This site on a PilT protein domain protein from Pseudomonadota poses a mixed chemical problem: an antibody must accommodate hydrophobic side chains, charges of both signs and exposed backbone across neighboring helices and loops. All structures and binding outcomes here were computed, not measured.

Target: MGSGVGPLNFILDTNAVIYLQKGLLDETLPHGRIAISMISEIELRGFPGLVTDQETRLLRFLDSIQIIGLSHDIKEEAIRLRRDHRLKLPDAIIAATAITYGAVLLSNDEHLHGVTGLNCRKLALKQ

Starting antibody Fv: VH: EVQLQESGAELMKPGASVKISCKATGYVFTNYAMEWIKQRPGHSLEWIGEISPRKGKAYYNEKVKGKVTFTADASSNTAYMQLSSLTSEDSAVYYCARGFFLFEYWGQGTTLTVSS VL: DIELTQSPATLSVTPGDSVSLSCRASQSIDNHLHWYQQKSHESPRLLIKYADTLMSGIPSRFSGSGSGTDFTLSINSVETEDFGVYFCQQSYGVHYTFGGGTKLDIK

Co-folded model of the target and the binder:
């Protein structure tokens, strides 16, 4: 099985993708393997105000980035996080994905920065 | 260090086909789309389209419909652009590039000359 | 497609001069405008992303401004290494497009 890829290094949360698309980041994304949770795809594509051209660009972006589905291990970790940290379901799955892959979660959500076992890093935003 | 290495210059006759390669190093090839840009002598840059190496899915500028085909080989970290039915209008430098929504890293360019 | 119009087509200056290059979009593209420099026989180089965000390693004499339809690349105190062609590019539409370029020449 020759994947040609290294281990997953970073997970973007939903808002991090939005900041990237809108040019609101005051830094370059780190080098390395980056992915998002399937939950973030749902939230991004499910946004009710999404116009056709923006949706087309979003779909091209989503085709190019790895999207991680809900595995057994991610599910079990999300259950723990909901119980231990009272995370809402989307956040629990996103955080569980990062924990399960040993990846750094790139997120500015203060609630996620308090999660035990989660390596979470804020992104610099433009003022 | 991200590097994009394109294949060498091509001299072709009208009506032929050519395949230009772009080998990627220094990043996860399947994590980013590969962009292709054309520049005719004395003209601006023209976005041709992109391919997602993860899915092998290509998106083309409508202006190149039927002229261009993108492929990618994840096992060799190489993207390809094939141009068919060459004419003098296809004489240009062709760049591969990488980025999210913009072109942060560029290949060195492949010069294609189509002459009778 | 979204058309980008750059002006002037050519700008002749002496090193030390300060200059502004214009890029105008045919419709609002918010801040989805990026600037590139291309020197003779070289690949383009990304200078500024999203109208005003300077790329790492680009000298601070370069700056960008604007939103919507009117965008400006400014070079404060032009140096000899700055001569070349400058292109704007938009990523708002489904088809990315480039401006026609502004050639910055030595006077």
């Amino acid at each position: 099985m020759g994947s040609g890829v290294g281990p997953l290094n970073f997970i973007l949360d939903t808002n991090a993708v939005i900041y990237l698309q809108k040019g609101l980041l005051d830094e370059t994304l780190p080098h390395g393997r980056i992915a998002i949770s399937m939950i973030s795809e749902i939230e991004l594509r499910g946004f009710p105000g999404l116009v056709t051209d923006q949706e087309t660009r979003l779909l091209r972006f989503l085709d190019s980035i790895q999207i991680i589905g809900l595995s057994h291990d991610i599910k079990e970790e999300a259950i723990r996080l909901r119980r231990d940290h009272r995370l809402k379901l989307p956040d629990a799955i996103i955080a569980a994905t990062a924990i399960t892959y040993g990846a750094v979660l790139l997120s500015n959500d203060e609630h996620l920065h308090g999660v035990t076992g989660l390596n979470c890093r804020k992104l610099a935003l433009k003022q | 260090e991200v590097q994009l290495q394109e294949s060498g210059a091509e001299l072709m006759k009208p009506g032929a086909s050519v395949k230009i390669s772009c080998k990627a190093t220094g990043y996860v090839f399947t994590n980013y789309a590969m962009e292709w840009i054309k520049q005719r002598p004395g003209h601006s840059l023209e976005w041709i389209g992109e391919i997602s190496p993860r899915k092998g899915k290509a998106y083309y500028n409508e202006k190149v419909k039927g002229k261009v085909t993108f492929t990618a080989d994840a096992s060799s970290n190489t993207a390809y652009m094939q141009l068919s039915s060459l004419t003098s209008e296809d004489s240009a430098v062709y760049y591969c590039a990488r980025g999210f929504f913009l072109f942060e890293y560029w290949g060195q360019g492949t010069t294609l000359t189509v002459s009778s | 497609d979204i058309e980008l119009t750059q002006s002037p087509a050519t700008l002749s200056v002496t090193p030390g001069d300060s200059v502004s290059l214009s890029c105008r979009a045919s419709q609002s593209i918010d801040n989805h405008l990026h600037w590139y420099q291309q020197k003779s026989h070289e690949s383009p180089r990304l200078l500024i992303k999203y109208a005003d965000t300077l790329m790492s390693g680009i000298p601070s004499r370069f700056s960008g401004s604007g939103s919507g339809t009117d965008f400006t690349l400014s070079i404060n105190s032009v140096e000899t290494e700055d001569f070349g062609v400058y292109f704007c590019q938009q990523s708002y539409g489904v088809h990315y497009t480039f401006g026609g370029g502004t050639k910055l020449d030595i006077k």

Numbering runs sequentially along each chain, rather than by an antibody convention. Each mutant was compared with the template, the best design up to that point.

## Mutant 1

Heavy Asn31→Gln, heavy Lys57→Arg and light Tyr92→Lys together were predicted to boost binding. In CDR-H1, the longer Gln31 kept the hydrogen bond to target Ile34's backbone and added packing against that residue. In CDR-H2, Arg57 likewise added packing to an existing salt bridge with target Asp63. These additions may have outweighed lost hydrogen bonds, including light Tyr92's to target Arg57. This became the template.

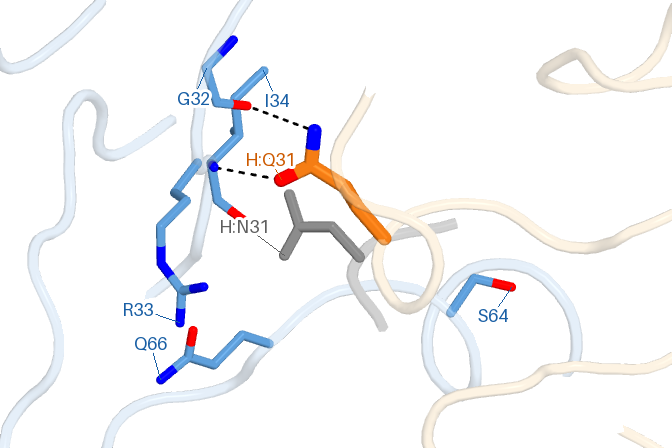
Heavy Asn31→Gln near target Gly32, Arg33 and Ile34, with the old side chain gray, the new one orange and target residues blue. These views use one predicted model apiece and draw its polar contacts as dashes; only those that persist from model to model count as bonds in the text.

## Mutant 2

With heavy Glu50→Val and light Ser91→Ala, computed binding went down. Valine could not replace glutamate's salt bridge to target Arg60, which also lost its hydrogen bond from light Tyr96. Light Ala91 lost a backbone hydrogen bond to target Arg57. Depriving these arginines of polar partners was probably costly.

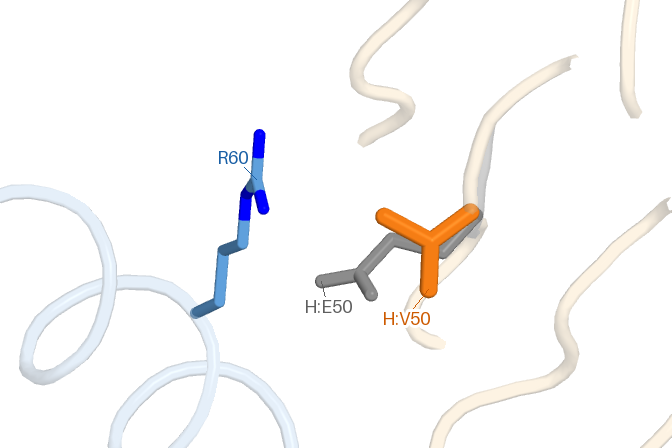
Heavy Glu50→Val beside target Arg60.

## Mutant 3

Heavy Arg54→Lys, heavy Tyr59→Arg and light Lys49→Thr gave a predicted loss. Heavy Arg59 gained a salt bridge to target Asp63 but brought positive charge close to target Arg60, a plausible penalty. Heavy Lys54 kept only some of arginine's backbone hydrogen bonds, while light position 49 remained peripheral.

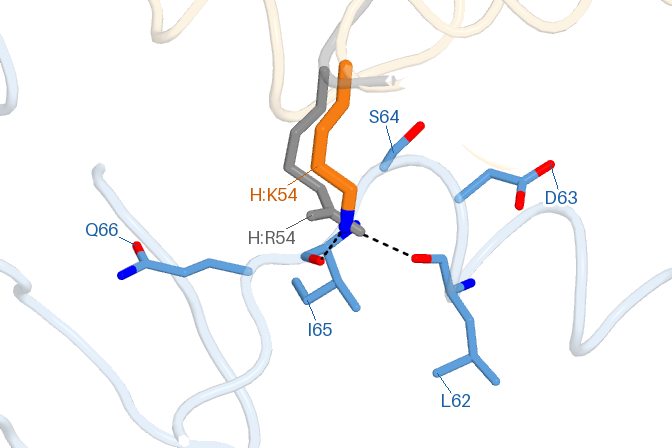
Heavy Arg54→Lys alongside target Leu62 through Gln66.

## Mutant 4

The mutant carrying heavy Tyr32→Met, Ala33→Ser and Phe101→Ser was predicted to bind worse. In CDR-H3, Ser101 hydrogen-bonded to target Arg57 but surrendered the ring's packing against target Gln21 and Phe61, probably a poor trade. Heavy position 33 also lost its backbone hydrogen bond to target Ser64, and Met32 found no stable contact.

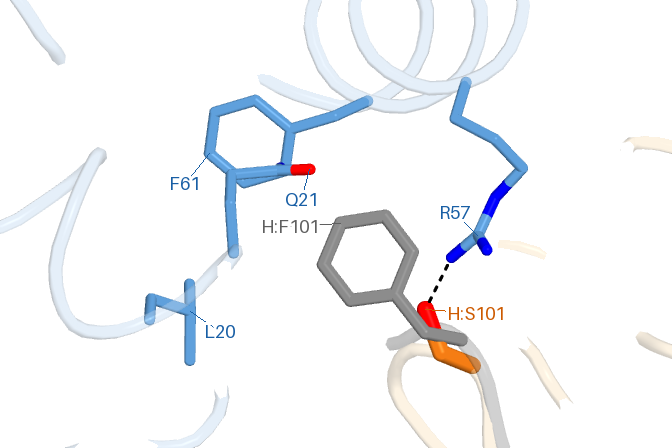
Heavy Phe101→Ser near target Gln21, Arg57 and Phe61.

## Mutant 5

Heavy Ala33→Pro and Phe100→Tyr produced a predicted gain. Pro33 packed against target Ser64 in place of a backbone hydrogen bond. Tyr100 stayed against target Phe61 and exchanged target Leu20 for Leu29, keeping an aromatic ring on this hydrophobic patch. Either substitution could have been responsible, and both entered the template.

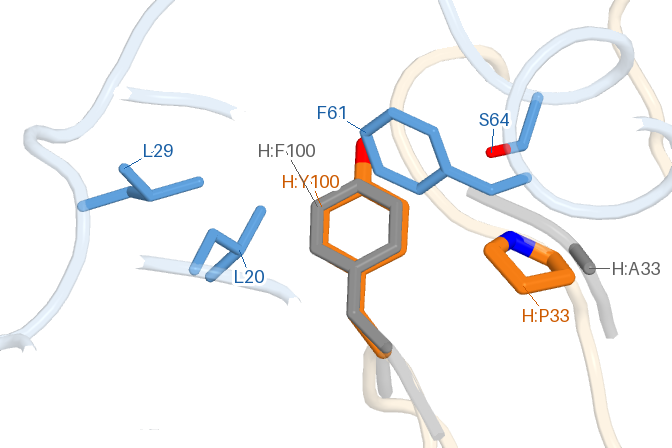
Heavy Phe100→Tyr and Ala33→Pro with target Leu20, Leu29, Phe61 and Ser64.

## Mutant 6

Combining heavy Tyr27→Arg with light Tyr50→Leu and Tyr96→Phe was predicted to diminish binding. Heavy Arg27 reached target His31, but the light substitutions removed hydroxyl groups and, with them, hydrogen bonds to target Leu20's backbone and to target Arg60. Heavy Lys55 also lost its salt bridge to target Asp63, so the cost may have been distributed.

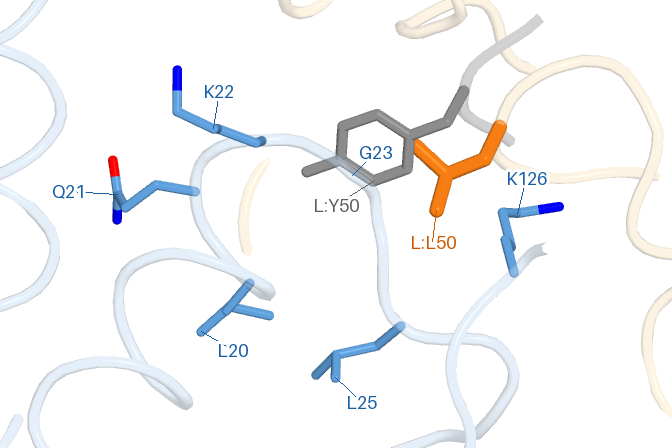
Light Tyr50→Leu near target Leu20, Lys22, Gly23 and Lys126.

## Mutant 7

Heavy Tyr27→Arg, Arg54→Lys and Tyr100→Trp left computed binding about the same. The larger Trp100 extended its packing to target Leu20, Ile34 and Ile65 and hydrogen-bonded to target Ser64. Heavy Lys54, however, lost arginine's packing against target Ile65 and Gln66, and Arg27 only grazed the surface. Gains and losses may have cancelled, and the template stayed.

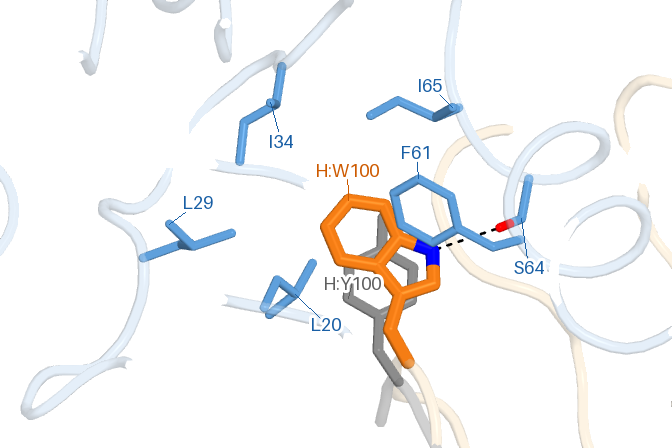
Heavy Tyr100→Trp among target Leu20, Leu29, Ile34, Phe61, Ser64 and Ile65.

## Mutant 8

Computed binding fell with heavy Arg54→Gln and light Ser91→Asn. Light Asn91 preserved the backbone hydrogen bond to target Arg57. Heavy Gln54 bonded to the backbone of target Ser64 and Ile65 but no longer packed against Ile65 and Gln66, suggesting that arginine's long reach was useful.

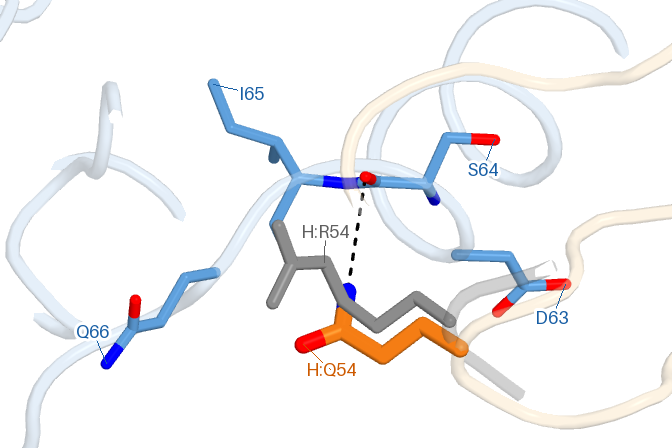
Heavy Arg54→Gln beside target Ser64, Ile65 and Gln66.

## Mutant 9

A predicted loss followed heavy Gly26→Ser, Ser52→Arg and Tyr59→Phe. Arg52 traded a hydrogen bond to target Asp63's backbone for a salt bridge, but sat close to target Arg60. As in mutant 3, repulsion may have offset the new ion pair. Heavy Phe59 lost its hydrogen bond to Asp63 and most contact with Arg60, while Ser26 stayed marginal.

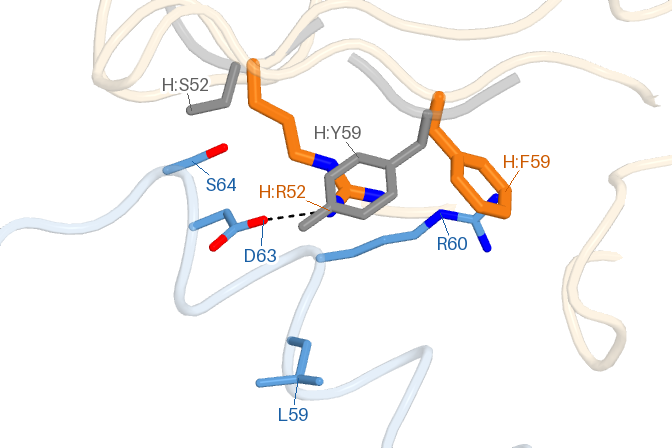
Heavy Ser52→Arg and Tyr59→Phe near target Arg60 and Asp63.

## Mutant 10

Heavy Val28→Ala with Arg57→Lys was predicted to bind worse. The smaller Ala28 still touched target Arg33 but not Gly32. Heavy Lys57 retained the salt bridge to target Asp63 without the packing, hinting that arginine's flat guanidinium group offered more than charge.

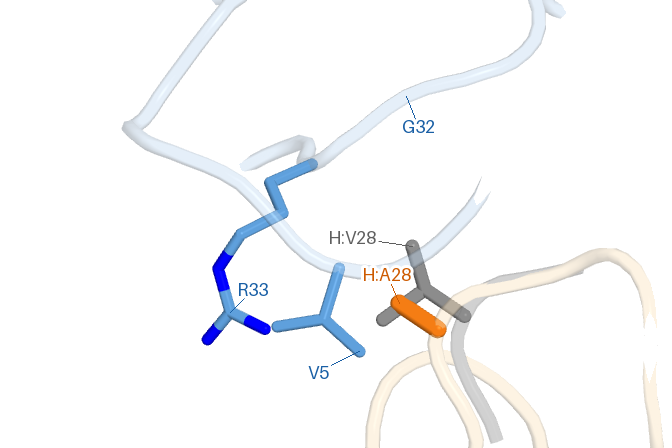
Heavy Val28→Ala beside target Gly32 and Arg33.

## Mutant 11

Heavy Tyr59→Phe and light Tyr50→Asn made little difference to predicted binding. Phe59 lost the hydrogen bond to target Asp63 but this time stayed against target Arg60. In CDR-L2, Asn50 gave up target Leu20 and Lys22, kept Gly23 and bonded through its backbone to target Lys126. Neither tyrosine appeared indispensable, although the template was retained.

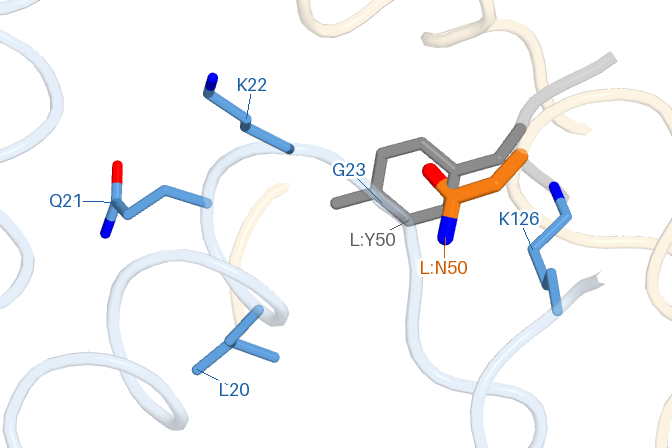
Light Tyr50→Asn near target Leu20, Lys22, Gly23 and Lys126.

## Mutant 12

Computed binding went up with heavy Thr30→Val and Phe101→Tyr plus light Tyr50→Glu and Asp52→Asn. Heavy Tyr101 lost contact with target Phe61 but kept packing against target Gln21 and Arg57, adding hydrogen bonds to Gln21 and to Arg57's backbone. A ring bearing a hydroxyl plausibly suited these polar neighbors.

Light Glu50 bonded through its backbone to target Lys126, light Asn52 replaced a salt bridge to that lysine with a hydrogen bond, and heavy Val30 made little contact. All four entered the template, their individual contributions unresolved.

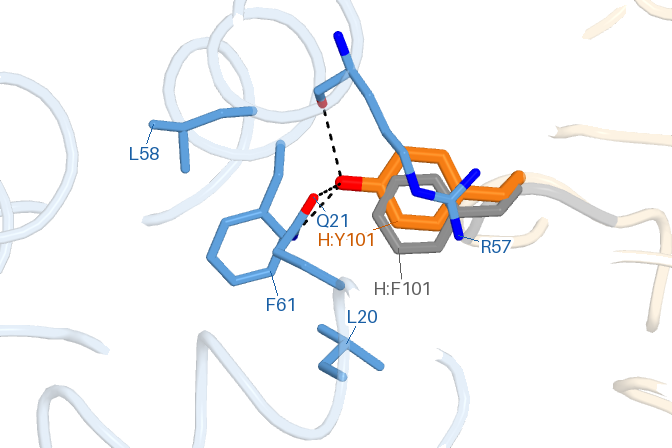
Heavy Phe101→Tyr near target Gln21, Arg57 and Phe61.

## Mutant 13

Heavy Gln31→Leu and Arg57→Lys caused a large predicted loss. No reliable pose emerged, so contacts could not explain it. Leucine's side chain cannot hydrogen-bond to the backbone of target Gly32 and Ile34, where Gln31 had bonded, but the lysine may have shared the blame.

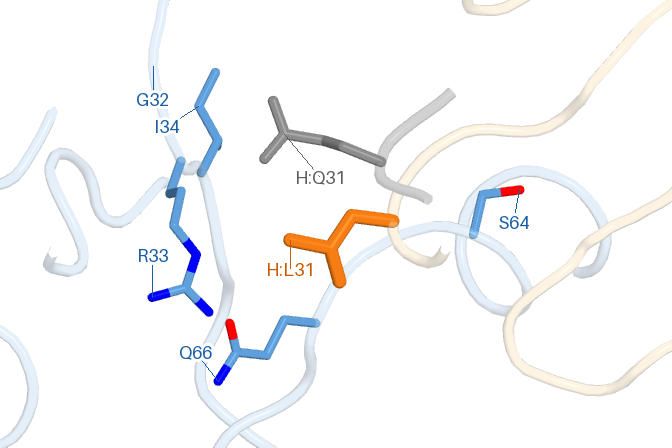
Heavy Gln31→Leu near target Gly32, Arg33 and Ile34.

## Mutant 14

Heavy Arg54→Asn and Tyr101→Phe were predicted to diminish binding sharply. Phe101 still packed against target Gln21 and Arg57 but lost both hydrogen bonds. The short Asn54 touched target Asp63 and Ser64 without reaching Ile65 or Gln66. Both losses may have mattered.

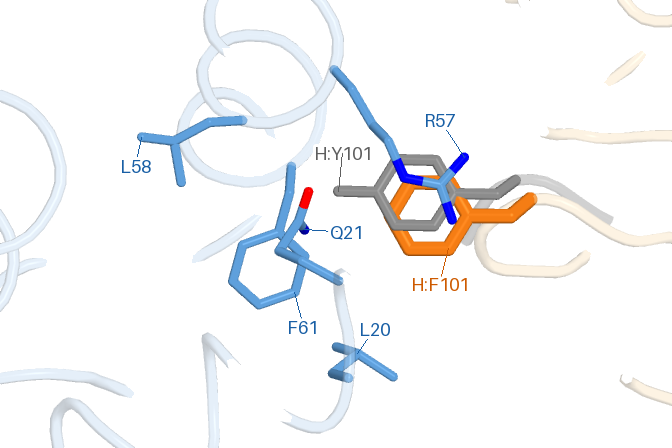
Heavy Tyr101→Phe beside target Gln21 and Arg57.

## Mutant 15

With heavy Val28→Asp, Arg57→Asn and Tyr101→Gln, predicted binding declined. Asp28 gained a salt bridge to target Arg33, while heavy Asn57 exchanged its salt bridge to target Asp63 for a hydrogen bond. Gln101 made scant contact with target Gln21 and Arg57, suggesting that polarity could not stand in for the ring.

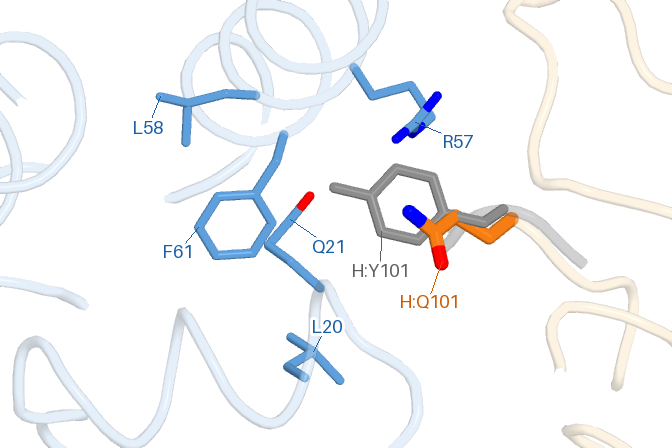
Heavy Tyr101→Gln near target Gln21 and Arg57.

## The overall best

Mutant 12, which also carried the substitutions from mutants 1 and 5, was predicted to bind far better than the starting antibody, with a confidently modelled interface.

Final Fv: VH: EVQLQESGAELMKPGASVKISCKATGYVFVQYPMEWIKQRPGHSLEWIGEISPRKGRAYYNEKVKGKVTFTADASSNTAYMQLSSLTSEDSAVYYCARGYYLFEYWGQGTTLTVSS VL: DIELTQSPATLSVTPGDSVSLSCRASQSIDNHLHWYQQKSHESPRLLIKEANTLMSGIPSRFSGSGSGTDFTLSINSVETEDFGVYFCQQSKGVHYTFGGGTKLDIK

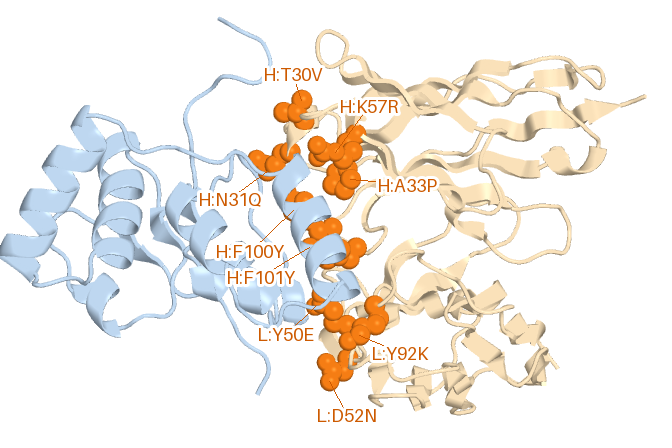
The final complex, with the target pale blue, the antibody pale orange and side chains that differ from the start as orange spheres.

## What the target wants

Because substitutions came in groups, preferences at single positions remained inferences. The predictions favored aromatic residues in CDR-H3: tyrosine, or possibly tryptophan, at heavy 100 against target Leu29 and Phe61, and tyrosine at heavy 101 to both pack and hydrogen-bond with target Gln21 and Arg57.

Around target Arg60 and Asp63, they favored complementary charges, with glutamate at heavy 50 and arginine at heavy 57, supported by serine at heavy 52 and a ring at heavy 59. Long polar side chains suited the exposed backbone: glutamine at heavy 31 for target Gly32 and Ile34, and arginine at heavy 54 along target Ser64 through Gln66. Light positions 50 and 52 accepted polar alternatives near target Lys126.

The predictions argued against placing positive charge beside target Arg60, removing its polar partners, dropping the ring at heavy 101, or shortening heavy 54 and 57.